The target is a PilT protein domain protein from Bacillota.

Target sequence: MTIADFLKVYKKIGFDTNIFIAVFAQEPIGARVLPIIDAVGNKETHEIWTSVLAFSECSVRPYREANWNALDQVKLMFQMPNLTAYHIDEEIAEEAAKLRAAYNVKMPDALIAATAIVKGADVLLTNDYELSAIREISVVRLDELCQ

Starting minibinder sequence: MKEVIDKLKEIQDLSDDETRERLQDIIEILEAAGDKYKWIKPHVEKVRKSEEAQEDLNKLINFLIMLNDLEEAGKQ

Predicted starting complex, target first:
């Protein structure tokens, strides 16, 4: 699937933490995220939906290393237009429990996937092969996208 | 993108020599980028209104450099 085809099919795109990390950590695969970010920021039809947990997870290493520039980059990314970081409420927490029970995914992953499911995202974008087992939402791995 | 570049040039004209030079590097990247990074317009407006304009500008410059470096690394 090309990134252009992905953007034609999916409009409300759930981002797993590792998608953001691929960009901040400058992983080569992270370059595939950039056209998605551009499309979301430039088109009012596309959105990134994620959890405040993803912001927290992206911020851990910057705080641990006292790297304030890296923390500022996380903050600027999460302030981009058409990105929503949802709070974790009881409905999302309950869905996360169901996902963990069914698929044995780690709780942080379950909470992020649950956020996408409860809010009605069209797809969950992730680098984690284990999340592909989730059936409640379309799951696309970043390594399945080509330019 | 011309609108975003024009706003950055306005900030550049009001900046000290060090900031002007850093802004020139970013403007050249954006001029080469075509339609990429148009979404930074709200961030540019935030800098223009900031009481900490120099610091907020440096944060934005570092962010754009990071994104551009990743894009360049993703090419052949």
């Amino acid at each position: 699937m090309t990134i252009a085809d992905f953007l034609k099919v999916y409009k409300k795109i759930g981002f797993d933490t590792n998608i953001f990390i691929a960009v901040f950590a400058q992983e080569p695969i992270g370059a595939r995220v950039l056209p998605i970010i551009d499309a979301v920021g430039n088109k009012e039809t596309h959105e990134i939906w994620t959890s405040v947990l993803a912001f927290s997870e992206c911020s851990v290493r910057p705080y641990r290393e006292a790297n304030w520039n890296a923390l500022d980059q996380v903050k600027l990314m999460f302030q981009m237009p058409n990105l929503t970081a949802y709070h974790i409420d009881e409905e999302i927490a309950e869905e996360a429990a169901k996902l963990r029970a069914a698929y044995n995914v780690k709780m942080p992953d379950a909470l992020i996937a649950a956020t996408a499911i409860v809010k009605g995202a069209d797809v969950l974008l992730t680098n984690d092969y284990e999340l592909s087992a989730i059936r409640e939402i379309s799951v696309v791995r970043l390594d399945e996208l080509c330019q | 993108m011309k609108e975003v570049i024009d706003k950055l040039k306005e900030i550049q004209d009001l900046s000290d020599d060090e900031t002007r030079e850093r802004l020139q590097d970013i403007i050249e990247i954006l001029e080469a980028a075509g339609d990429k990074y148009k979404w930074i317009k709200p961030h540019v407006e935030k800098v223009r209104k900031s009481e900490e304009a120099q610091e907020d500008l440096n944060k934005l410059i570092n962010f754009l450099i990071m994104l551009n470096d990743l894009e360049e690394a993703g090419k052949q």

All structures and outcomes here are computed: each verdict comes from a prediction of the complex, and none from a laboratory measurement.

The first mutant carries L70I, and its modelled interaction is weaker than that of the starting design, the initial baseline. In binder helix 4, either side chain lies against target V23, Q26, G30, A31 and L34. Nearby, however, binder M66 loses its backbone hydrogen bond to target Q26, and binder E71 loses touch with target L34. Isoleucine branches closer to the backbone, which may disturb how this stretch of helix sits.

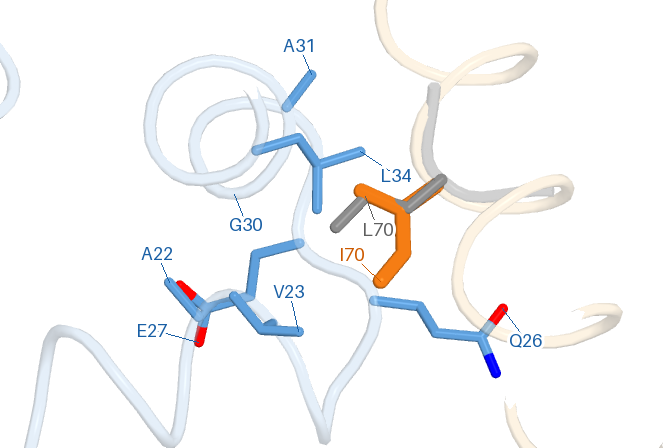
L70I beside target V23, Q26, G30, A31 and L34, with the old side chain in gray, the new one in orange and target residues in blue. Here and below, any dashes link polar atoms that lie close in one sampled model; the text counts only contacts that most of the models share.

K38L, in binder helix 3, leaves the prediction about level with the baseline. The lysine only grazes target N42, whereas leucine rests against it. A hydrocarbon side chain probably gains little from meeting a polar amide, and the swap is not kept.

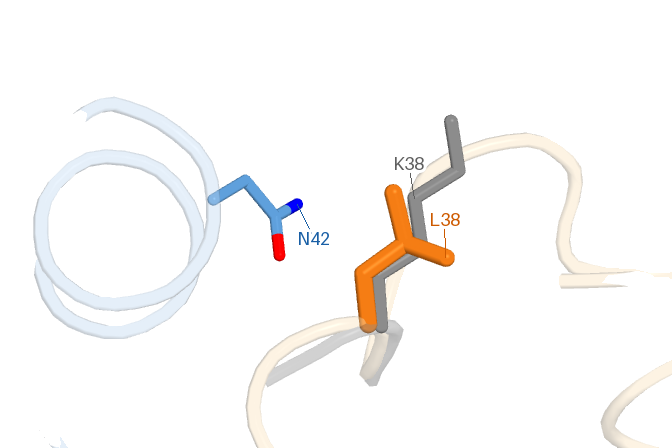
K38L beside target N42.

With P42H, the modelled interaction gets stronger. The proline in binder helix 3 has no lasting contact with the target, but histidine reaches target P81, and binder W39 adds contact with target N42. A flat ring suits the nonpolar face of a proline, and removing the binder's own proline may also ease the helix. This mutant becomes the baseline.

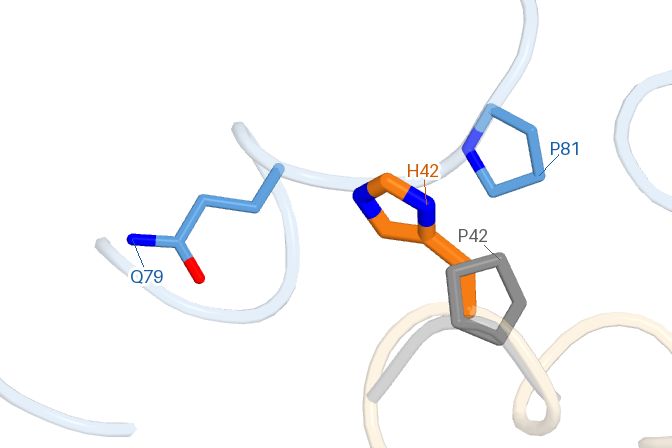
P42H with target Q79 and P81.

The double mutant H43F+E71R comes out ahead in the prediction. In binder helix 3, H43 touches target L76 and M80 and hydrogen-bonds to the L76 backbone; phenylalanine gives up that bond but covers L76, Q79 and M80. In helix 4, arginine keeps the glutamate's contact with target L34 and adds a salt bridge to target D38. Binder K36 also gains a backbone hydrogen bond to target N42, while binder W39 leaves target I37. A nonpolar ring on a mostly nonpolar patch and a positive charge near an aspartate are both plausible gains, but their shares cannot be separated. Both swaps enter the baseline.

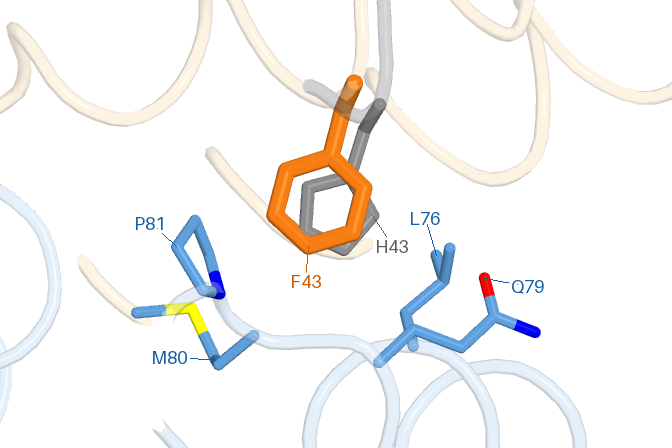
H43F, from H43F+E71R, with target L76, Q79, M80 and P81.

N62D makes no appreciable difference to the modelled interaction. The asparagine in binder helix 4 hydrogen-bonds to target N69, and aspartate stays in contact without that bond. The bond therefore seems to contribute little, and the baseline keeps N62.

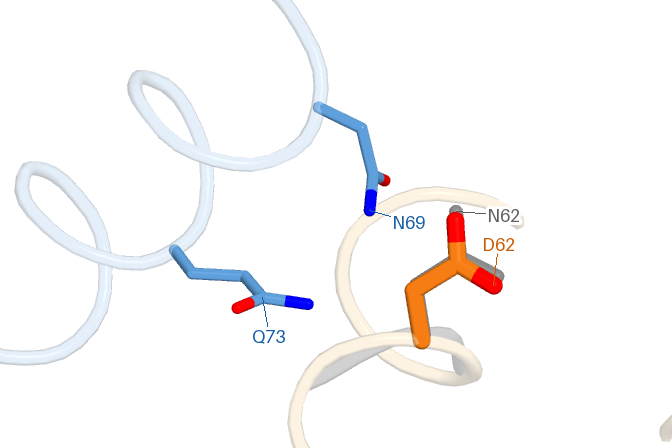
N62D with target N69 and Q73.

L60Q falls far behind in the prediction. Both leucine and glutamine only brush target L76, so the interface contacts do not explain the drop. One possibility is that the leucine helps hold helix 4 against the rest of the binder, a job a polar amide would do poorly.

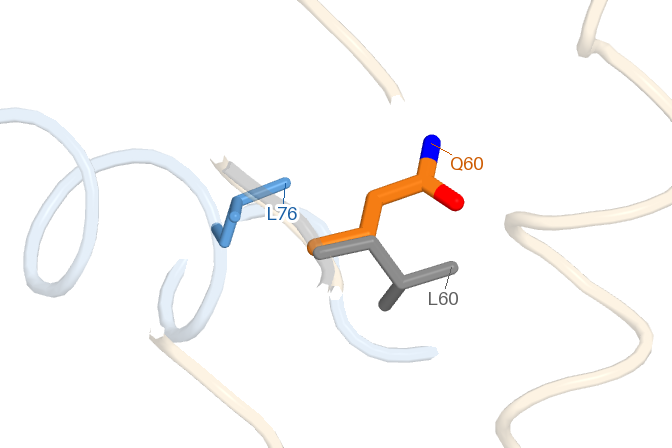
L60Q near target L76.

For D35S+L70W, the modelled interaction gets much weaker. In binder helix 3, serine loses the backbone hydrogen bond that D35 makes to target N42. Tryptophan at position 70 leaves target V23 and spreads toward E27 and P28, while binder M66 loses both its contact with V23 and its backbone bond to target Q26. The large ring may crowd this end of helix 4 out of place, although either swap could contribute.

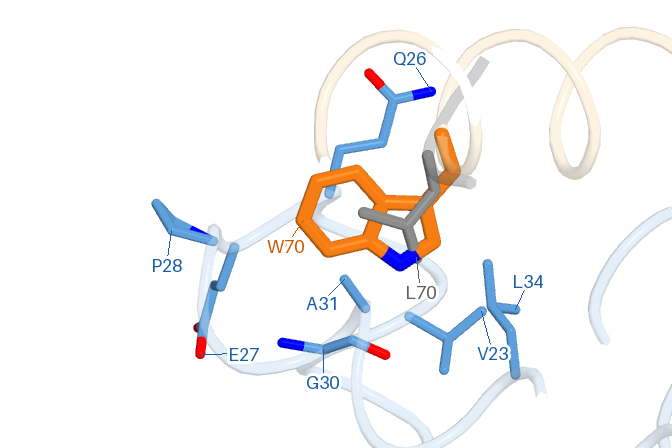
L70W, from D35S+L70W, with target V23, Q26, E27, P28, G30, A31 and L34.

E52D strengthens the modelled interaction. This position lies in a binder loop, and neither acid makes a sustained contact with the target. The differences appear elsewhere: binder K38 settles against target N42 and forms a salt bridge with target E44, while hydrogen bonds from the binder D35 backbone to N42 and from binder H42 to the target Q79 backbone disappear. The shorter side chain may adjust the loop and with it helix 3, but the contacts offer no direct explanation. E52D joins the baseline.

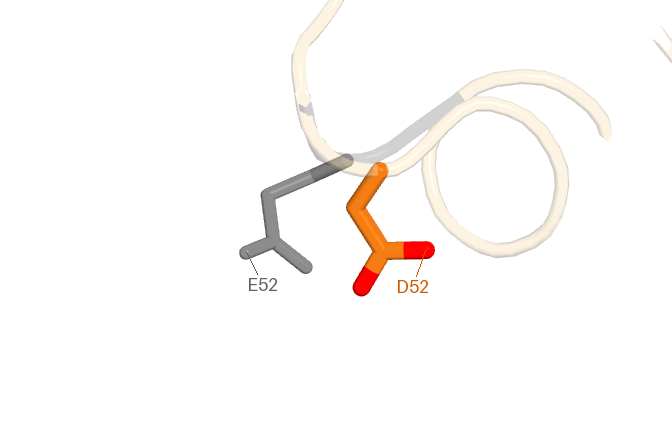
E52D, with no target residue close enough to be drawn.

The prediction for Q54K is essentially unchanged. Neither glutamine nor lysine at this position in binder helix 4 engages the target, so the added charge has no evident partner there. The swap is not carried forward.

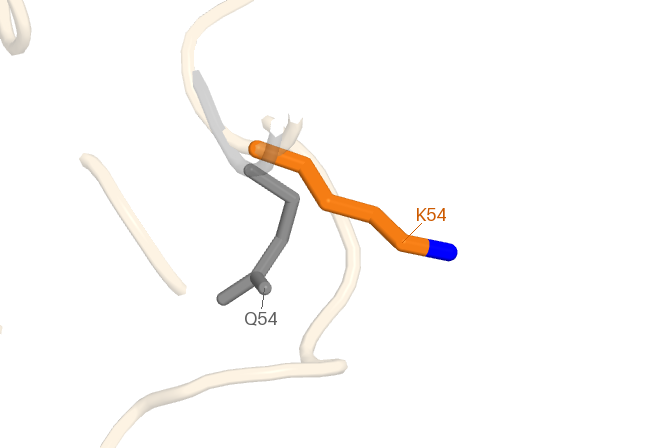
Q54K, with no target residue near enough to show.

V4I also finishes about even with the baseline in the prediction. The position is in binder helix 1, off the interface both before and after the swap. The extra carbon appears to be tolerated without benefit, and valine stays.

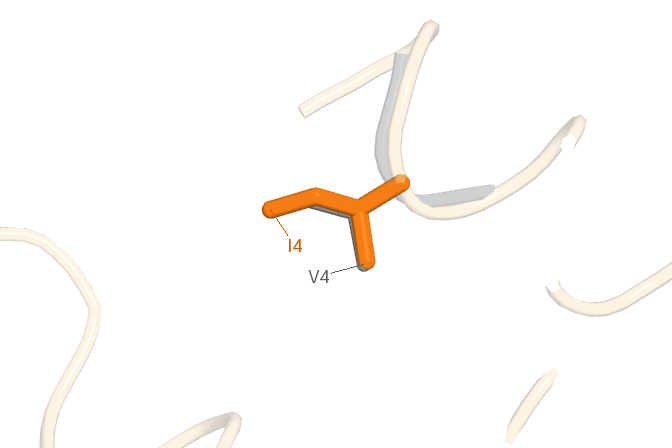
V4I, with no target residue within drawing range.

With F63Y, the modelled interaction holds roughly steady. From binder helix 4, both rings lie against target Q73, L76 and M77. The shared aromatic ring seems to do the work, since the added hydroxyl finds no hydrogen-bond partner on the target. The baseline retains phenylalanine.

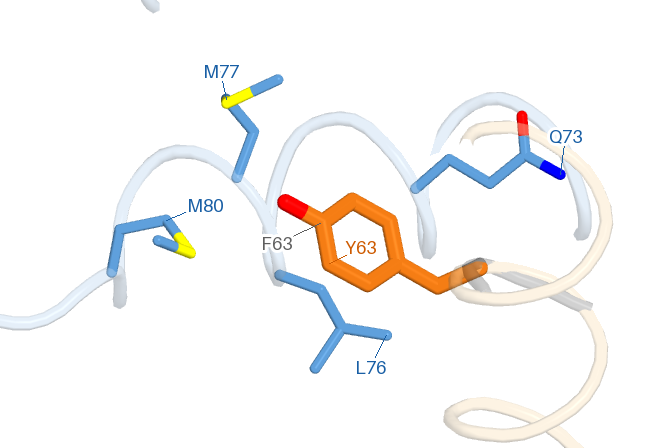
F63Y with target Q73, L76, M77 and M80.

F43V+L70Y comes out far behind in the prediction. Valine scarcely reaches target L76 and gives up the phenylalanine's contacts with Q79 and M80. Tyrosine keeps the leucine's neighbors and adds hydrogen bonds to the target backbone at A22, E27, G30 and A31. The contacts along helix 3 are also reshuffled: binder D35 and K46 gain hydrogen bonds, but binder K36, K38 and W39 lose their polar links to target N42, E44 and D38, respectively. The new bonds do not rescue the pair, and the loss could stem from the smaller residue at 43, the bulkier one at 70, or both.

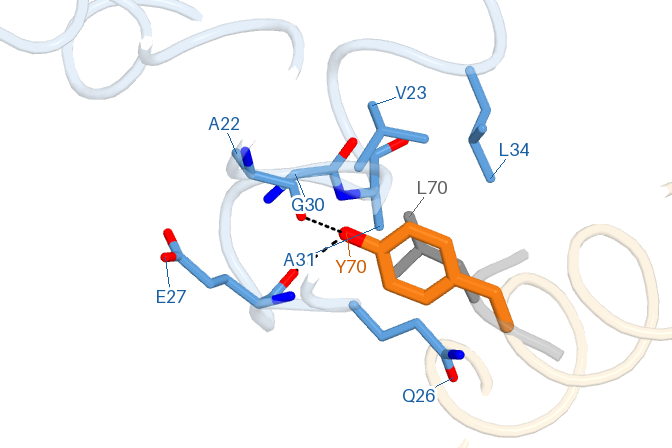
L70Y, from F43V+L70Y, with target A22, V23, Q26, E27, G30, A31 and L34.

A33Q weakens the modelled interaction. Neither residue at this site in binder helix 2 holds a contact with the target. Even so, binder W39 loses target P81 and binder K38 loses its salt bridge to target E44, while binder D35 and H42 regain their earlier hydrogen bonds. The longer side chain may nudge the adjoining helix 3, so any effect is probably indirect.

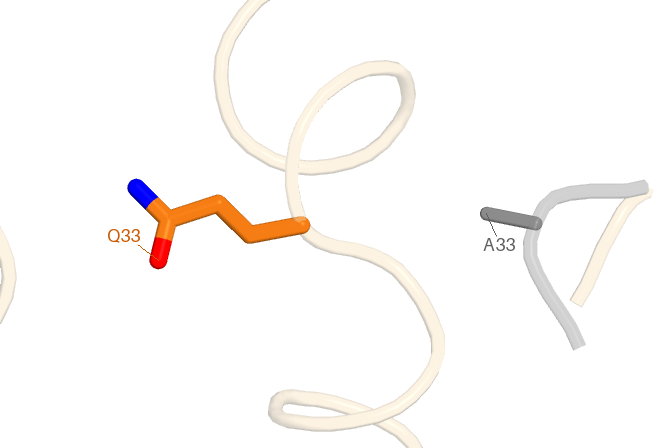
A33Q, with the old binder laid onto the new pose and no target residue close enough to be drawn.

K36D leaves the modelled interaction much as it is, despite reversing a charge in binder helix 3. Both residues hydrogen-bond to target N42 through the backbone, which presumably makes the side chain of little consequence. The baseline keeps lysine.

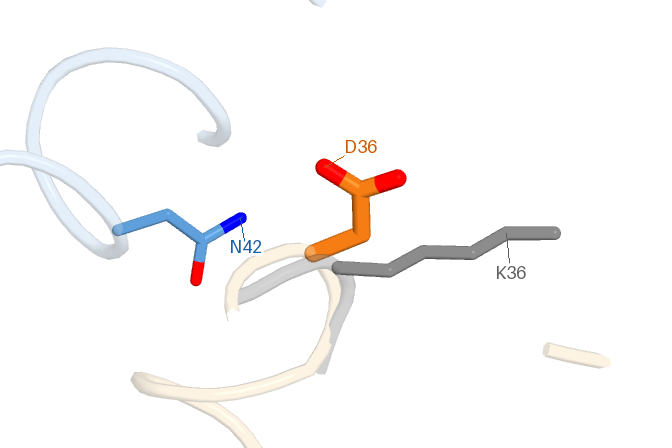
K36D beside target N42.

The mutant F43L+L60V comes out behind in the prediction. Leucine at 43 makes only glancing contact with target L76, where phenylalanine spans L76, Q79 and M80. Position 60 remains at the fringe of L76. Binder W39 regains target I37 but loses its hydrogen bond to target D38. Reduced coverage at 43 is a plausible cause, although the earlier sensitivity of position 60 means the valine cannot be excluded.

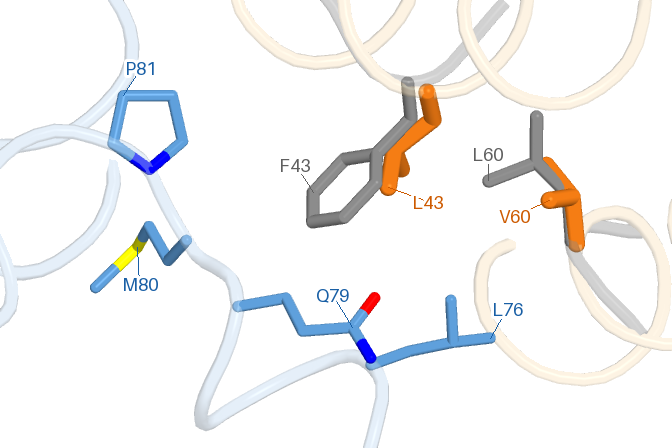
F43L+L60V with target L76, Q79, M80 and P81.

With L70H, the modelled interaction is much weaker. Histidine touches the same target residues as leucine and adds hydrogen bonds to the backbone of V23, E27 and A31. Farther away, binder H42 regains its bond to the target Q79 backbone and binder K38 loses its salt bridge to target E44. Burying a rigid, polar ring on this largely nonpolar surface probably costs more than the bonds repay. Together with L70I, this suggests that both shape and nonpolar character matter here.

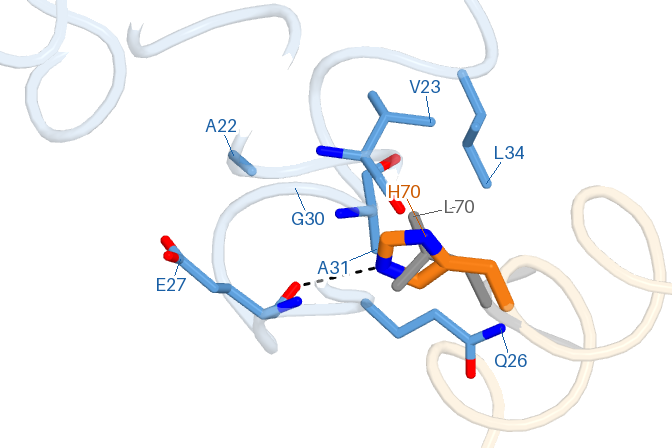
L70H with target A22, V23, Q26, E27, G30, A31 and L34.

G74L drops well behind the baseline in the prediction, a large loss. Near the end of binder helix 4, glycine barely approaches target A31, whereas leucine presses against it. In helix 3, binder K38 loses its backbone bond to target N42 and its salt bridge to E44, and binder W39 loses target P81, although binder D35 and H42 recover hydrogen bonds. The added bulk may act as a wedge that shifts the binder.

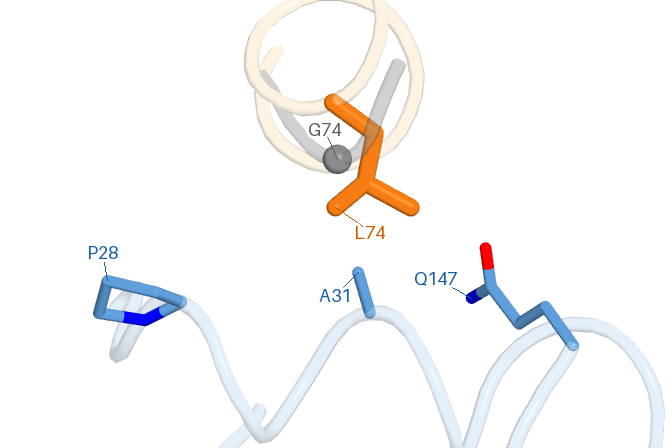
G74L with target P28, A31 and Q147.

K59F+L70M gives a weaker modelled interaction. In binder helix 4, phenylalanine keeps the lysine's contact with target D72 and adds N69, but removes a positive charge from beside an acid. Methionine retains target V23, Q26 and G30 while losing A31 and L34. Binder M66 leaves V23 and trades its backbone bond to Q26 for simple contact. Poorer filling at 70 and the lost charge at 59 are both possible causes.

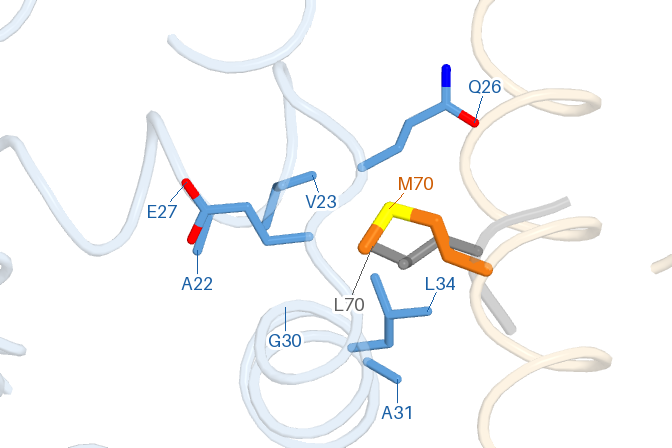
L70M, from K59F+L70M, with target A22, V23, Q26, E27, G30, A31 and L34.

K36A+M66F trails the baseline in the prediction. Alanine preserves the backbone bond to target N42. In binder helix 4, phenylalanine keeps the methionine's contacts with target V23, F24 and Q73 and its backbone bond to Q26, and now also leans on Q26. Binder K38 loses its salt bridge to target E44 as binder H42 regains its bond to the target Q79 backbone. Since position 36 tolerates aspartate, the rigid ring at 66 is the likelier cause, though it is not tested alone.

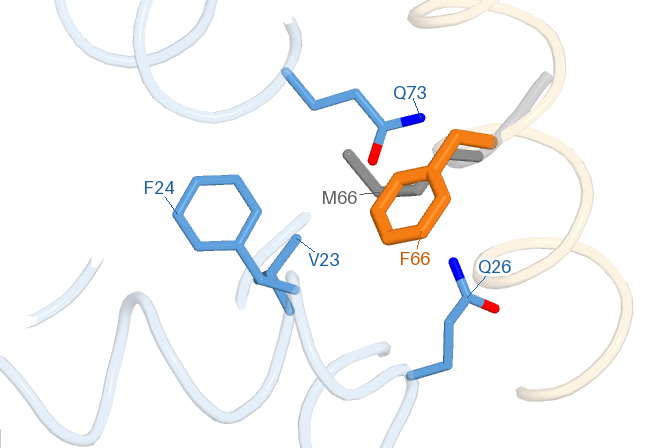
M66F, from K36A+M66F, with target V23, F24, Q26 and Q73.

The best design overall carries P42H+H43F+E52D+E71R. Its modelled interaction is much stronger than that of the starting design, and its interface is predicted with confidence.

Final sequence: MKEVIDKLKEIQDLSDDETRERLQDIIEILEAAGDKYKWIKHFVEKVRKSEDAQEDLNKLINFLIMLNDLREAGKQ

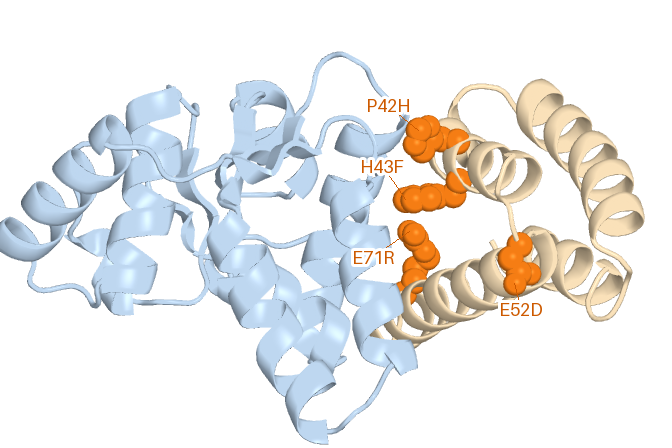
The whole final complex, with the target in pale blue, the binder in pale orange and the side chains that differ from the start as orange spheres.

Against this target, the predictions favor a binder that presents well-fitted nonpolar side chains from helices 3 and 4, with polar contacts around them. In helix 3, W39, which is never varied, lies against target G41, N42, M80 and P81 and hydrogen-bonds to D38. Histidine is favored over proline at binder position 42, beside target P81. Phenylalanine at 43 covers target L76, Q79 and M80, although its support comes only from paired swaps.

In helix 4, the predictions favor leucine at 70, against target V23, Q26, G30, A31 and L34; every mutant that replaces it falls behind. Position 63 accepts phenylalanine or tyrosine over target Q73, L76 and M77. Flexible methionine at 66 and positive charges at 59 and 71, near target D72 and D38, are favored more tentatively, while positions 36, 38 and 62 tolerate the swaps tried.

Away from the main contacts, the predictions favor aspartate at 52, leucine at 60 and small residues at 33 and 74. They argue against polar or bulky rings at 70, a polar residue at 60 and added bulk at 74, even where a swap brings new hydrogen bonds or closer contact with the target.